# Nanobody mutations against an AraC/XylS-type helix-turn-helix protein

The target is an HTH araC/xylS-type domain-containing protein from Bacillota.

Target sequence: MLGEAVYIIQNQYSENLTLDDVARQVFISPYYLSHLFREELGVTFLEYLTRIRMEEAKRLLCDRSLTILDISARVGYEDPSYFSKVFKKNTGVSPNQYRK

Starting nanobody, numbered sequentially along the chain: QVQLVESGGRLVQTGGSLRLSCAASGDTSNTLRIGWFRQAPGKEREFVAAIGVSDGSTYYADSVAGRFTISRDNAKNTVALQMNSLKPEDTAIYYCAAYVRLSSTGFGTYWGQGTQVTVSS

Here is the predicted structure of the unmutated complex.
């Protein structure tokens, strides 16, 4: 059950994906899905989604032909300034510092 | 392939009860959950209830919890939705759906044709 939800997140993280969207796709309640993330992974849905997005951002930052704006959009953030704040909170450095 | 045929939708009065049935046929060996969704005019299709085929676990939307009960009859390969304390906002086309494993990493959904439920004041 949690593996089904994780599969969806791994394939849809770049979209505007909500807990309710994932729960609907796997035929369970959002309440139950939230419980699964907390109990089995120790994180919220949003924390898990952010982790997946940040791991992909790190990979994309190795490609210097991509701008920060491009990377932000590809990992599901419309606002590159907000993306940079989340990235720094997650990794300790800005996206530009990370790629150096 | 899974084929799903709903029955039991009709007009009922507020406060009444209704039982929907879903007959599943074809290759059901990879079906994980069978459930019900509903769609009112001008609204998105929403989750109502589901039951796990192997473990019998049940799941309900908050809007129907305590009023609706999903059950499965393995001998008849049918899934039922008992709807009690019906309200006008329960008016919708109710769809049976099956969530299935298509491959080691792939999943899919089969849909029935829908059955109309109308709750009058």
């Amino acid at each position: 059950m949690l593996g089904e939800a994780v599969y969806i997140i791994q394939n849809q993280y770049s979209e505007n994906l909500t807990l309710d969207d994932v729960a609907r796709q796997v035929f369970i309640s959002p309440y139950y899905l939230s419980h699964l993330f907390r109990e089995e992974l120790g994180v919220t849905f949003l924390e898990y989604l952010t982790r997946i997005r940040m791991e992909e951002a790190k990979r994309l930052l190795c490609d210097r032909s991509l701008t920060i704006l491009d990377i932000s959009a590809r990992v599901g953030y419309e606002d590159p300034s907000y993306f940079s704040k989340v990235f720094k909170k997650n990794t300790g450095v800005s996206p530009n510092q990370y790629r150096k | 392939q899974v084929q799903l045929v709903e029955s039991g939708g009709r007009l009922v009065q507020t406060g009444g009860s209704l039982r929907l049935s879903c007959a599943a046929s074809g290759d059901t060996s990879n079906t994980l959950r069978i459930g019900w969704f509903r769609q009112a005019p001008g609204k998105e299709r929403e989750f109502v209830a589901a039951i796990g085929v192997s473990d019998g676990s049940t799941y309900y939307a908050d809007s129907v919890a305590g009023r609706f009960t999903i059950s499965r009859d393995n001998a008849k390969n049918t899934v039922a939705l008992q709807m009690n304390s019906l309200k006008p906002e329960d008016t919708a086309i109710y769809y049976c759906a099956a969530y299935v494993r298509l491959s080691s990493t792939g999943f899919g959904t089969y849909w029935g044709q829908g059955t109309q439920v109308t709750v009058s004041s």

All structures and binding outcomes here come from computational prediction, not measurement.

## Design 1

Problem: What does Y59F, in the nanobody's CDR2, do to the starting design?

Solution: It gives a better predicted binder, which becomes the parent for further mutations. Like tyrosine, phenylalanine packs against target M1, I28 and Y32, and binder R33 now also reaches target I28. This largely nonpolar patch may prefer a ring without a hydroxyl.

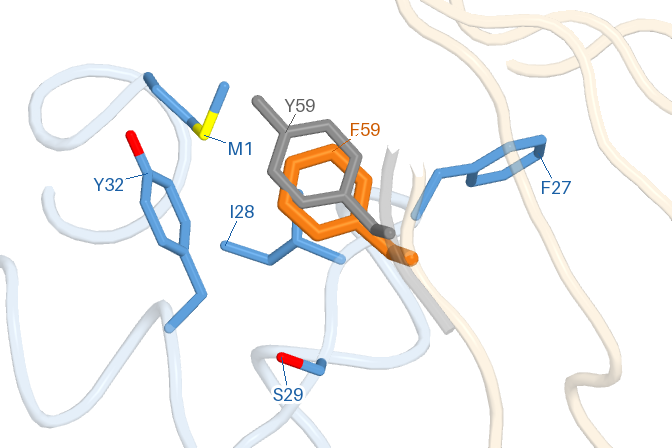
Y59F beside target M1, F27, I28, S29 and Y32, with the old side chain gray, the new one orange and the target's residues blue. These views use one predicted model apiece and draw its polar contacts as dashes; the description keeps to bonds found in a majority of the models.

## Design 2

Problem: How does L32S in CDR1 fare?

Solution: It ranks worse and is dropped. Leucine only grazes target E4, and serine makes no lasting contact. Binder T105 gains packing and a backbone hydrogen bond with target Y7, but binder R33 loses target I28. Leucine may help position its neighbor.

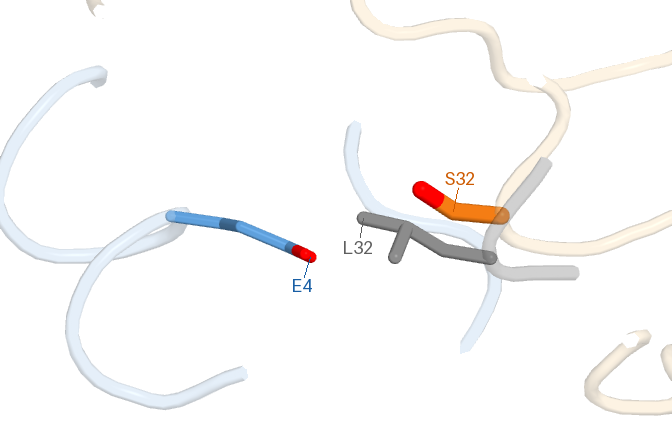
L32S near target E4.

## Design 3

Problem: What follows from R33I in CDR1?

Solution: The design underperforms badly in silico, with no reliable binding pose. Arginine forms a salt bridge with target E4, hydrogen-bonds to the target V26 backbone and lies against target M1, F27 and I28. Short, uncharged isoleucine cannot supply those polar bonds, which probably explains the drop. Arginine stays.

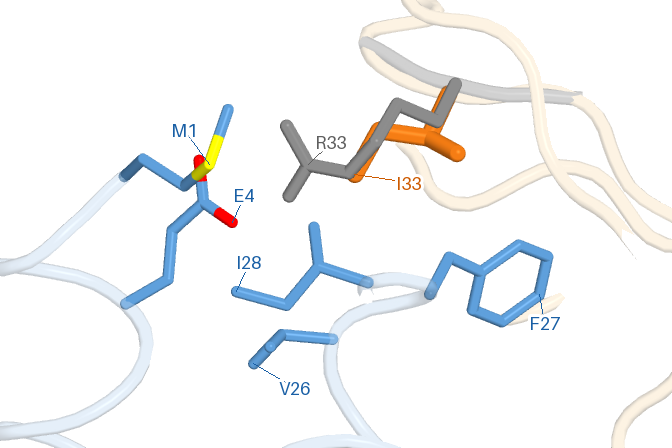
R33I laid onto the parent's pose, with target M1, E4, V26, F27 and I28.

## Design 4

Problem: What is the effect of L32Y?

Solution: It is predicted to be very harmful and is discarded. No dependable pose emerges, and leucine's faint contact with target E4 does not explain why. The larger ring might disturb CDR1.

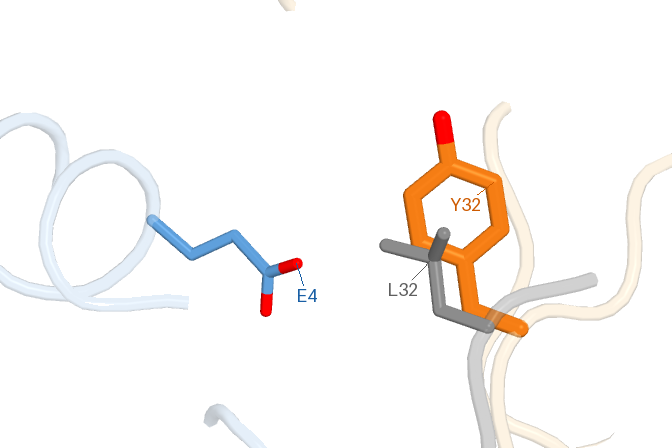
L32Y near target E4.

## Design 5

Problem: How does Y99F in CDR3 compare with the parent?

Solution: It outperforms the parent in silico and replaces it. The ring keeps its packing on target E4, V26 and F27 and adds Q25. Shedding the hydroxyl plausibly lets it settle more closely against this loop and helix.

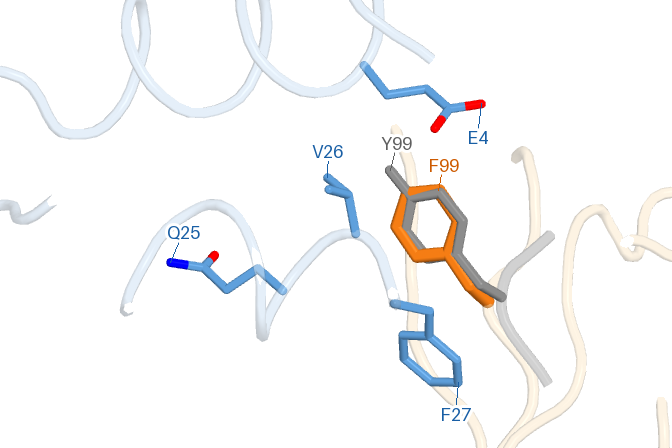
Y99F among target E4, Q25, V26 and F27.

## Design 6

Problem: What does T31I in CDR1 do?

Solution: It is predicted to be harmless, without a gain, so the parent stands. Neither side chain touches the target consistently, leaving the extra hydrophobic surface without an evident partner.

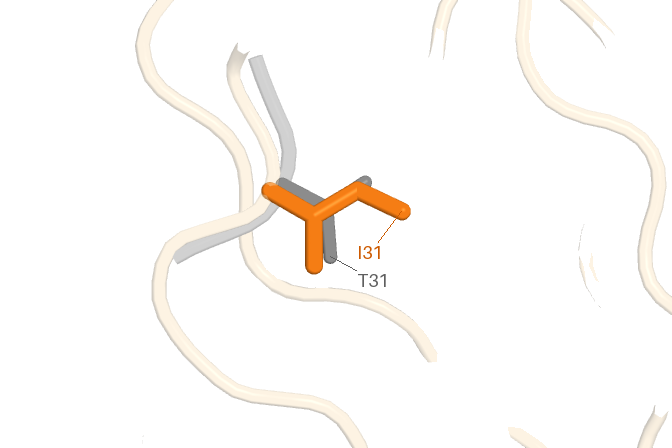
T31I, with no target residue close enough to draw.

## Design 7

Problem: How do F99H and G106N, both in CDR3, fare together?

Solution: They make a poorer predicted binder and are dropped. Histidine hydrogen-bonds to target E4 and still meets V26 and F27, but loses phenylalanine's packing on E4 and Q25. Asparagine hydrogen-bonds to target Y7, which glycine only brushes, and binder L32 gains packing on target E4. The new bonds may not repay the cost of shielding polar groups from water, though neither mutation is tested alone.

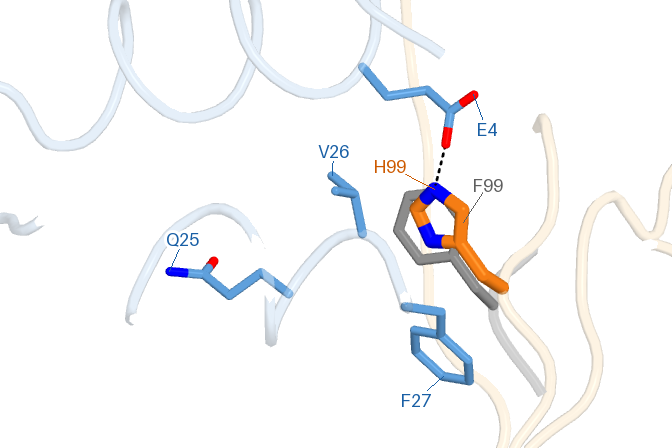
F99H with target E4, Q25, V26 and F27.

## Design 8

Problem: What happens with F59I in CDR2?

Solution: The design ranks far worse, so phenylalanine stays. Isoleucine touches the same target residues, M1, I28 and Y32, so contacts alone do not explain this. A flat ring probably covers the patch better than a branched chain.

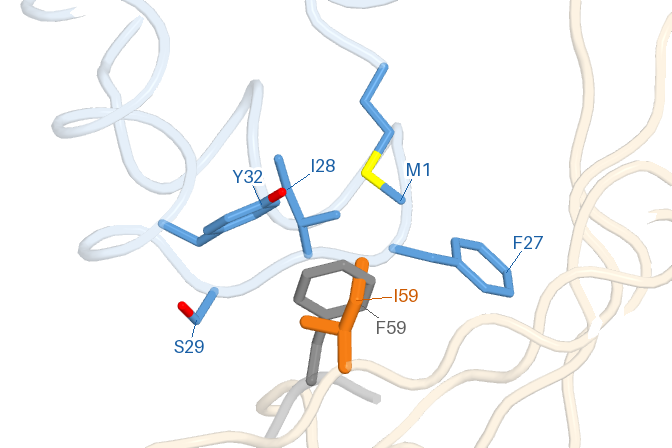
F59I beside target M1, F27, I28, S29 and Y32.

## Design 9

Problem: What comes of pairing L32M with F59L?

Solution: The pair is predicted to be very harmful and is set aside. The complex has no trustworthy pose. Losing the ring that rests on target M1, I28 and Y32 would fit design 8, but the change near target E4 could also contribute.

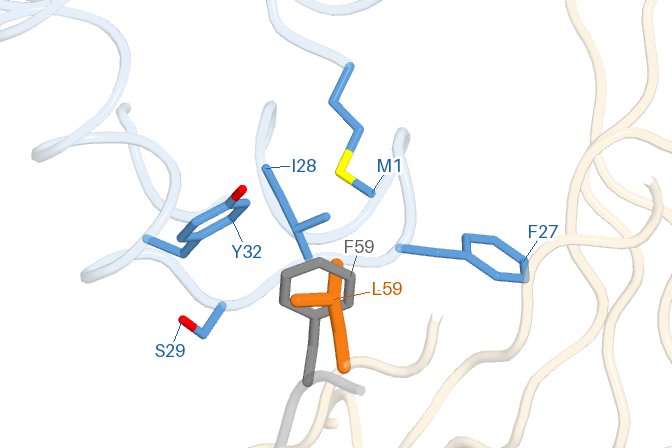
F59L beside target M1, F27, I28, S29 and Y32.

## Design 10

Problem: How does CDR3 respond to A97M with F99A?

Solution: This much poorer predicted binder has no reliable pose and is rejected. In the parent, both positions pack on target F27. Methionine may crowd that ring, while alanine removes the side chain that also covers target E4, Q25 and V26. Either could be responsible.

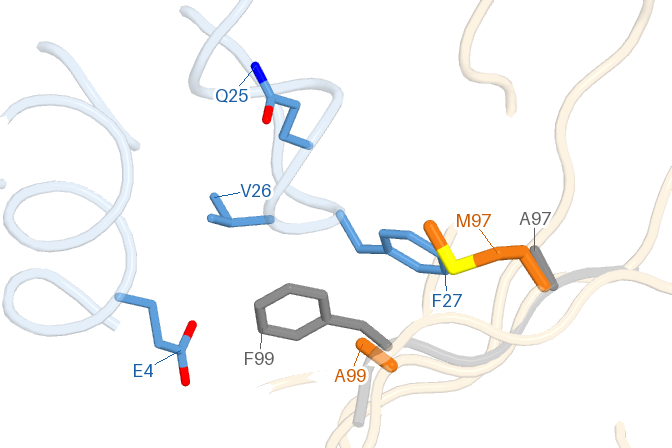
F99A and A97M laid onto the parent's pose, with target E4, Q25, V26 and F27.

## Design 11

Problem: What is the effect of S57T in CDR2?

Solution: It ranks about level with the parent, which is retained. Serine skims target M1 and threonine makes no steady contact, suggesting that little depends on this touch.

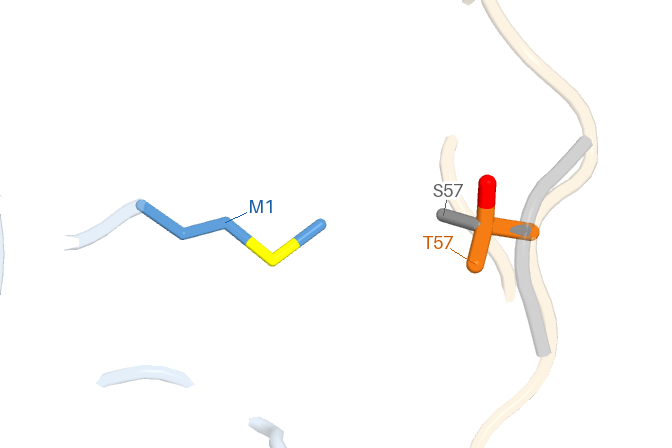
S57T near target M1.

## Design 12

Problem: How does F107N in CDR3 fare?

Solution: It underperforms in silico and is not kept. Phenylalanine lies against E4 and Y7 on a target helix, whereas asparagine barely reaches E4. The smaller, polar side chain seems unable to replace the ring's packing.

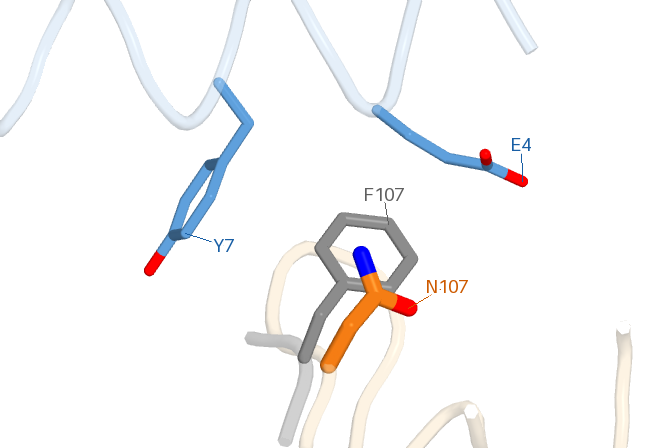
F107N beside target E4 and Y7.

## Design 13

Problem: What do A50G and D55W in CDR2 do together?

Solution: The design ranks far worse, and both are dropped. Glycine loses most of alanine's contact with target F27. Aspartate grazes target M1, while tryptophan finds no stable partner. A gap beside target F27 is a plausible cause, but the tryptophan may share the blame.

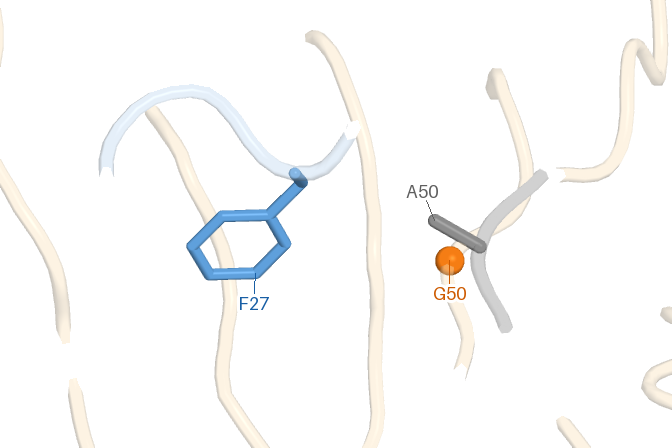
A50G beside target F27.

## Design 14

Problem: What happens when F99H is combined with T105I in CDR3?

Solution: The result is a poorer predicted binder, so the parent stays. Histidine trades packing on target E4 and Q25 for hydrogen bonds to E4 and the Q25 backbone. Position 105 only brushes target Y7 either way. Together with design 7, this suggests, without proving, that position 99 prefers a nonpolar ring.

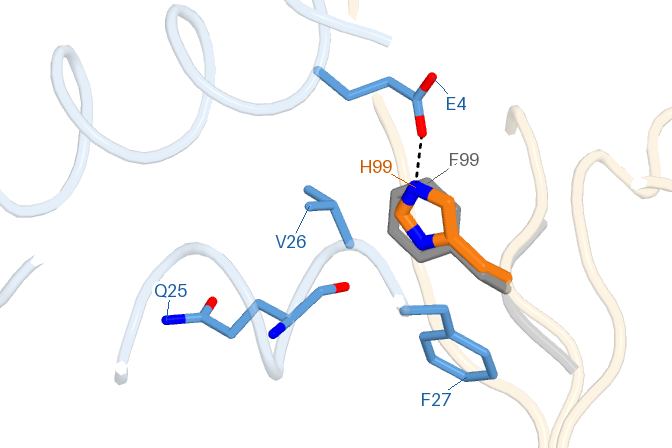
F99H with target E4, Q25, V26 and F27.

## Design 15

Problem: What does G106T in CDR3 do?

Solution: Its predicted effect is neutral, and glycine is kept. Threonine turns a glancing touch on target Y7 into packing, but an added contact need not bring an advantage.

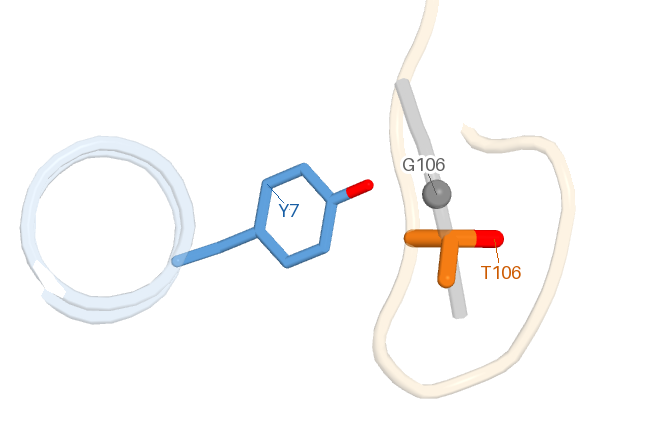
G106T beside target Y7.

## Design 16

Problem: How does L32M fare alongside G106N?

Solution: The pair ranks worse and is discarded. Methionine, like leucine, hardly meets target E4, and asparagine again hydrogen-bonds to target Y7. These contacts do not explain the decline or single out either mutation.

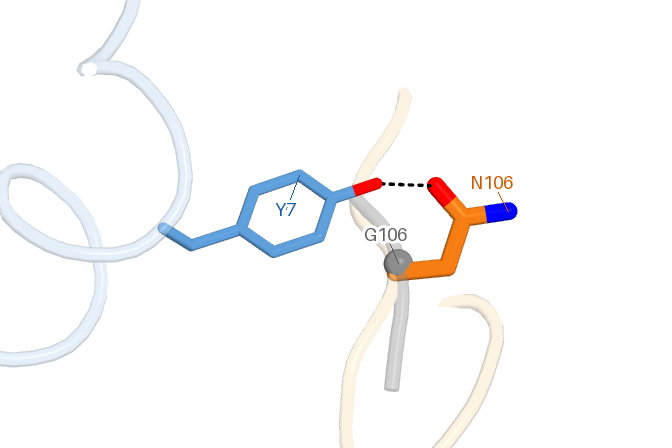
G106N beside target Y7.

## Design 17

Problem: What follows from F107Y and T109H in CDR3?

Solution: Together they are predicted to be helpful, and this design becomes the parent. Tyrosine preserves the packing on target E4 and Y7. Histidine keeps threonine's contact with target F27, while also packing on target Q25 and hydrogen-bonding to its backbone. That longer reach could explain the gain, although neither mutation is isolated.

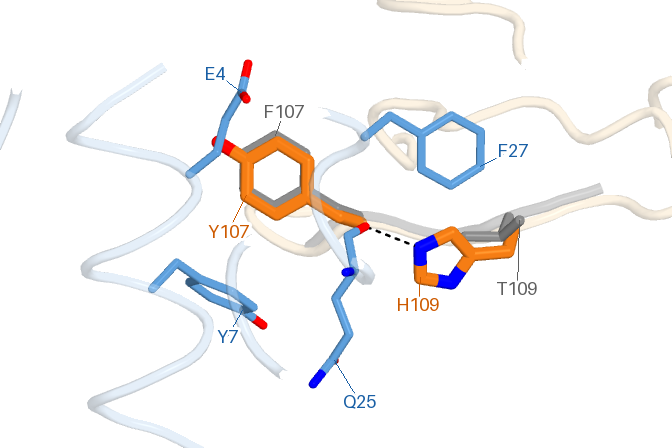
F107Y and T109H with target E4, Y7, Q25 and F27.

## Design 18

Problem: How do F59Y and F99L compare with the parent?

Solution: The design underperforms by a wide margin in silico and is dropped. Tyrosine still covers target M1, I28 and Y32, but binder R33 loses target I28, reversing the gain in design 1. Leucine keeps target V26 and F27 while giving up E4 and Q25. Both changes may cost something.

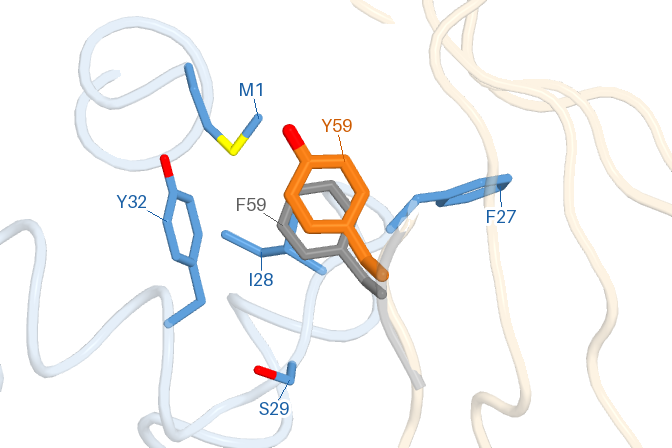
F59Y beside target M1, F27, I28, S29 and Y32.

## What this target wants from a binder

Design 17 is the best overall. It carries Y59F, Y99F, F107Y and T109H, ranks far better than the start and has a confidently predicted interface.

Final sequence: QVQLVESGGRLVQTGGSLRLSCAASGDTSNTLRIGWFRQAPGKEREFVAAIGVSDGSTFYADSVAGRFTISRDNAKNTVALQMNSLKPEDTAIYYCAAFVRLSSTGYGHYWGQGTQVTVSS

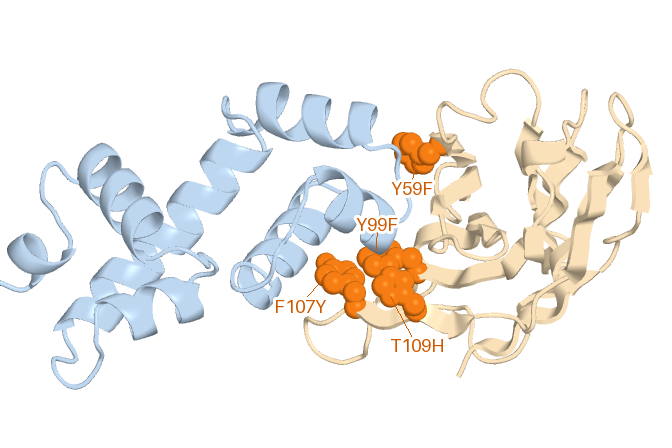
The final complex, with the target pale blue, the binder pale orange and side chains that differ from the start as orange spheres.

The predictions favor surrounding the target's loop residue F27. Binder F37 and F47 in the framework pack on it, also reaching target R24 and I28 respectively, while A50 and A97 provide small nonpolar contacts. Binder R33 appears to be the polar anchor, bonding to target E4 and the V26 backbone.

Around this core, the models favor phenylalanine at binder position 59 for target M1, I28 and Y32, and at 99 for target E4 and Q25 through F27. They also favor an aromatic ring at 107 against target E4 and Y7, best seen as tyrosine paired with H109, which reaches the target Q25 backbone.

The predictions argue against losing binder R33, replacing these rings with aliphatic or small polar residues, or changing L32 to serine or tyrosine. Changes at 50 and 97 look risky, though they are tested only in pairs. The single mutations at 31, 57 and 106 make little difference, and extra hydrogen bonds do not by themselves ensure a better predicted binder.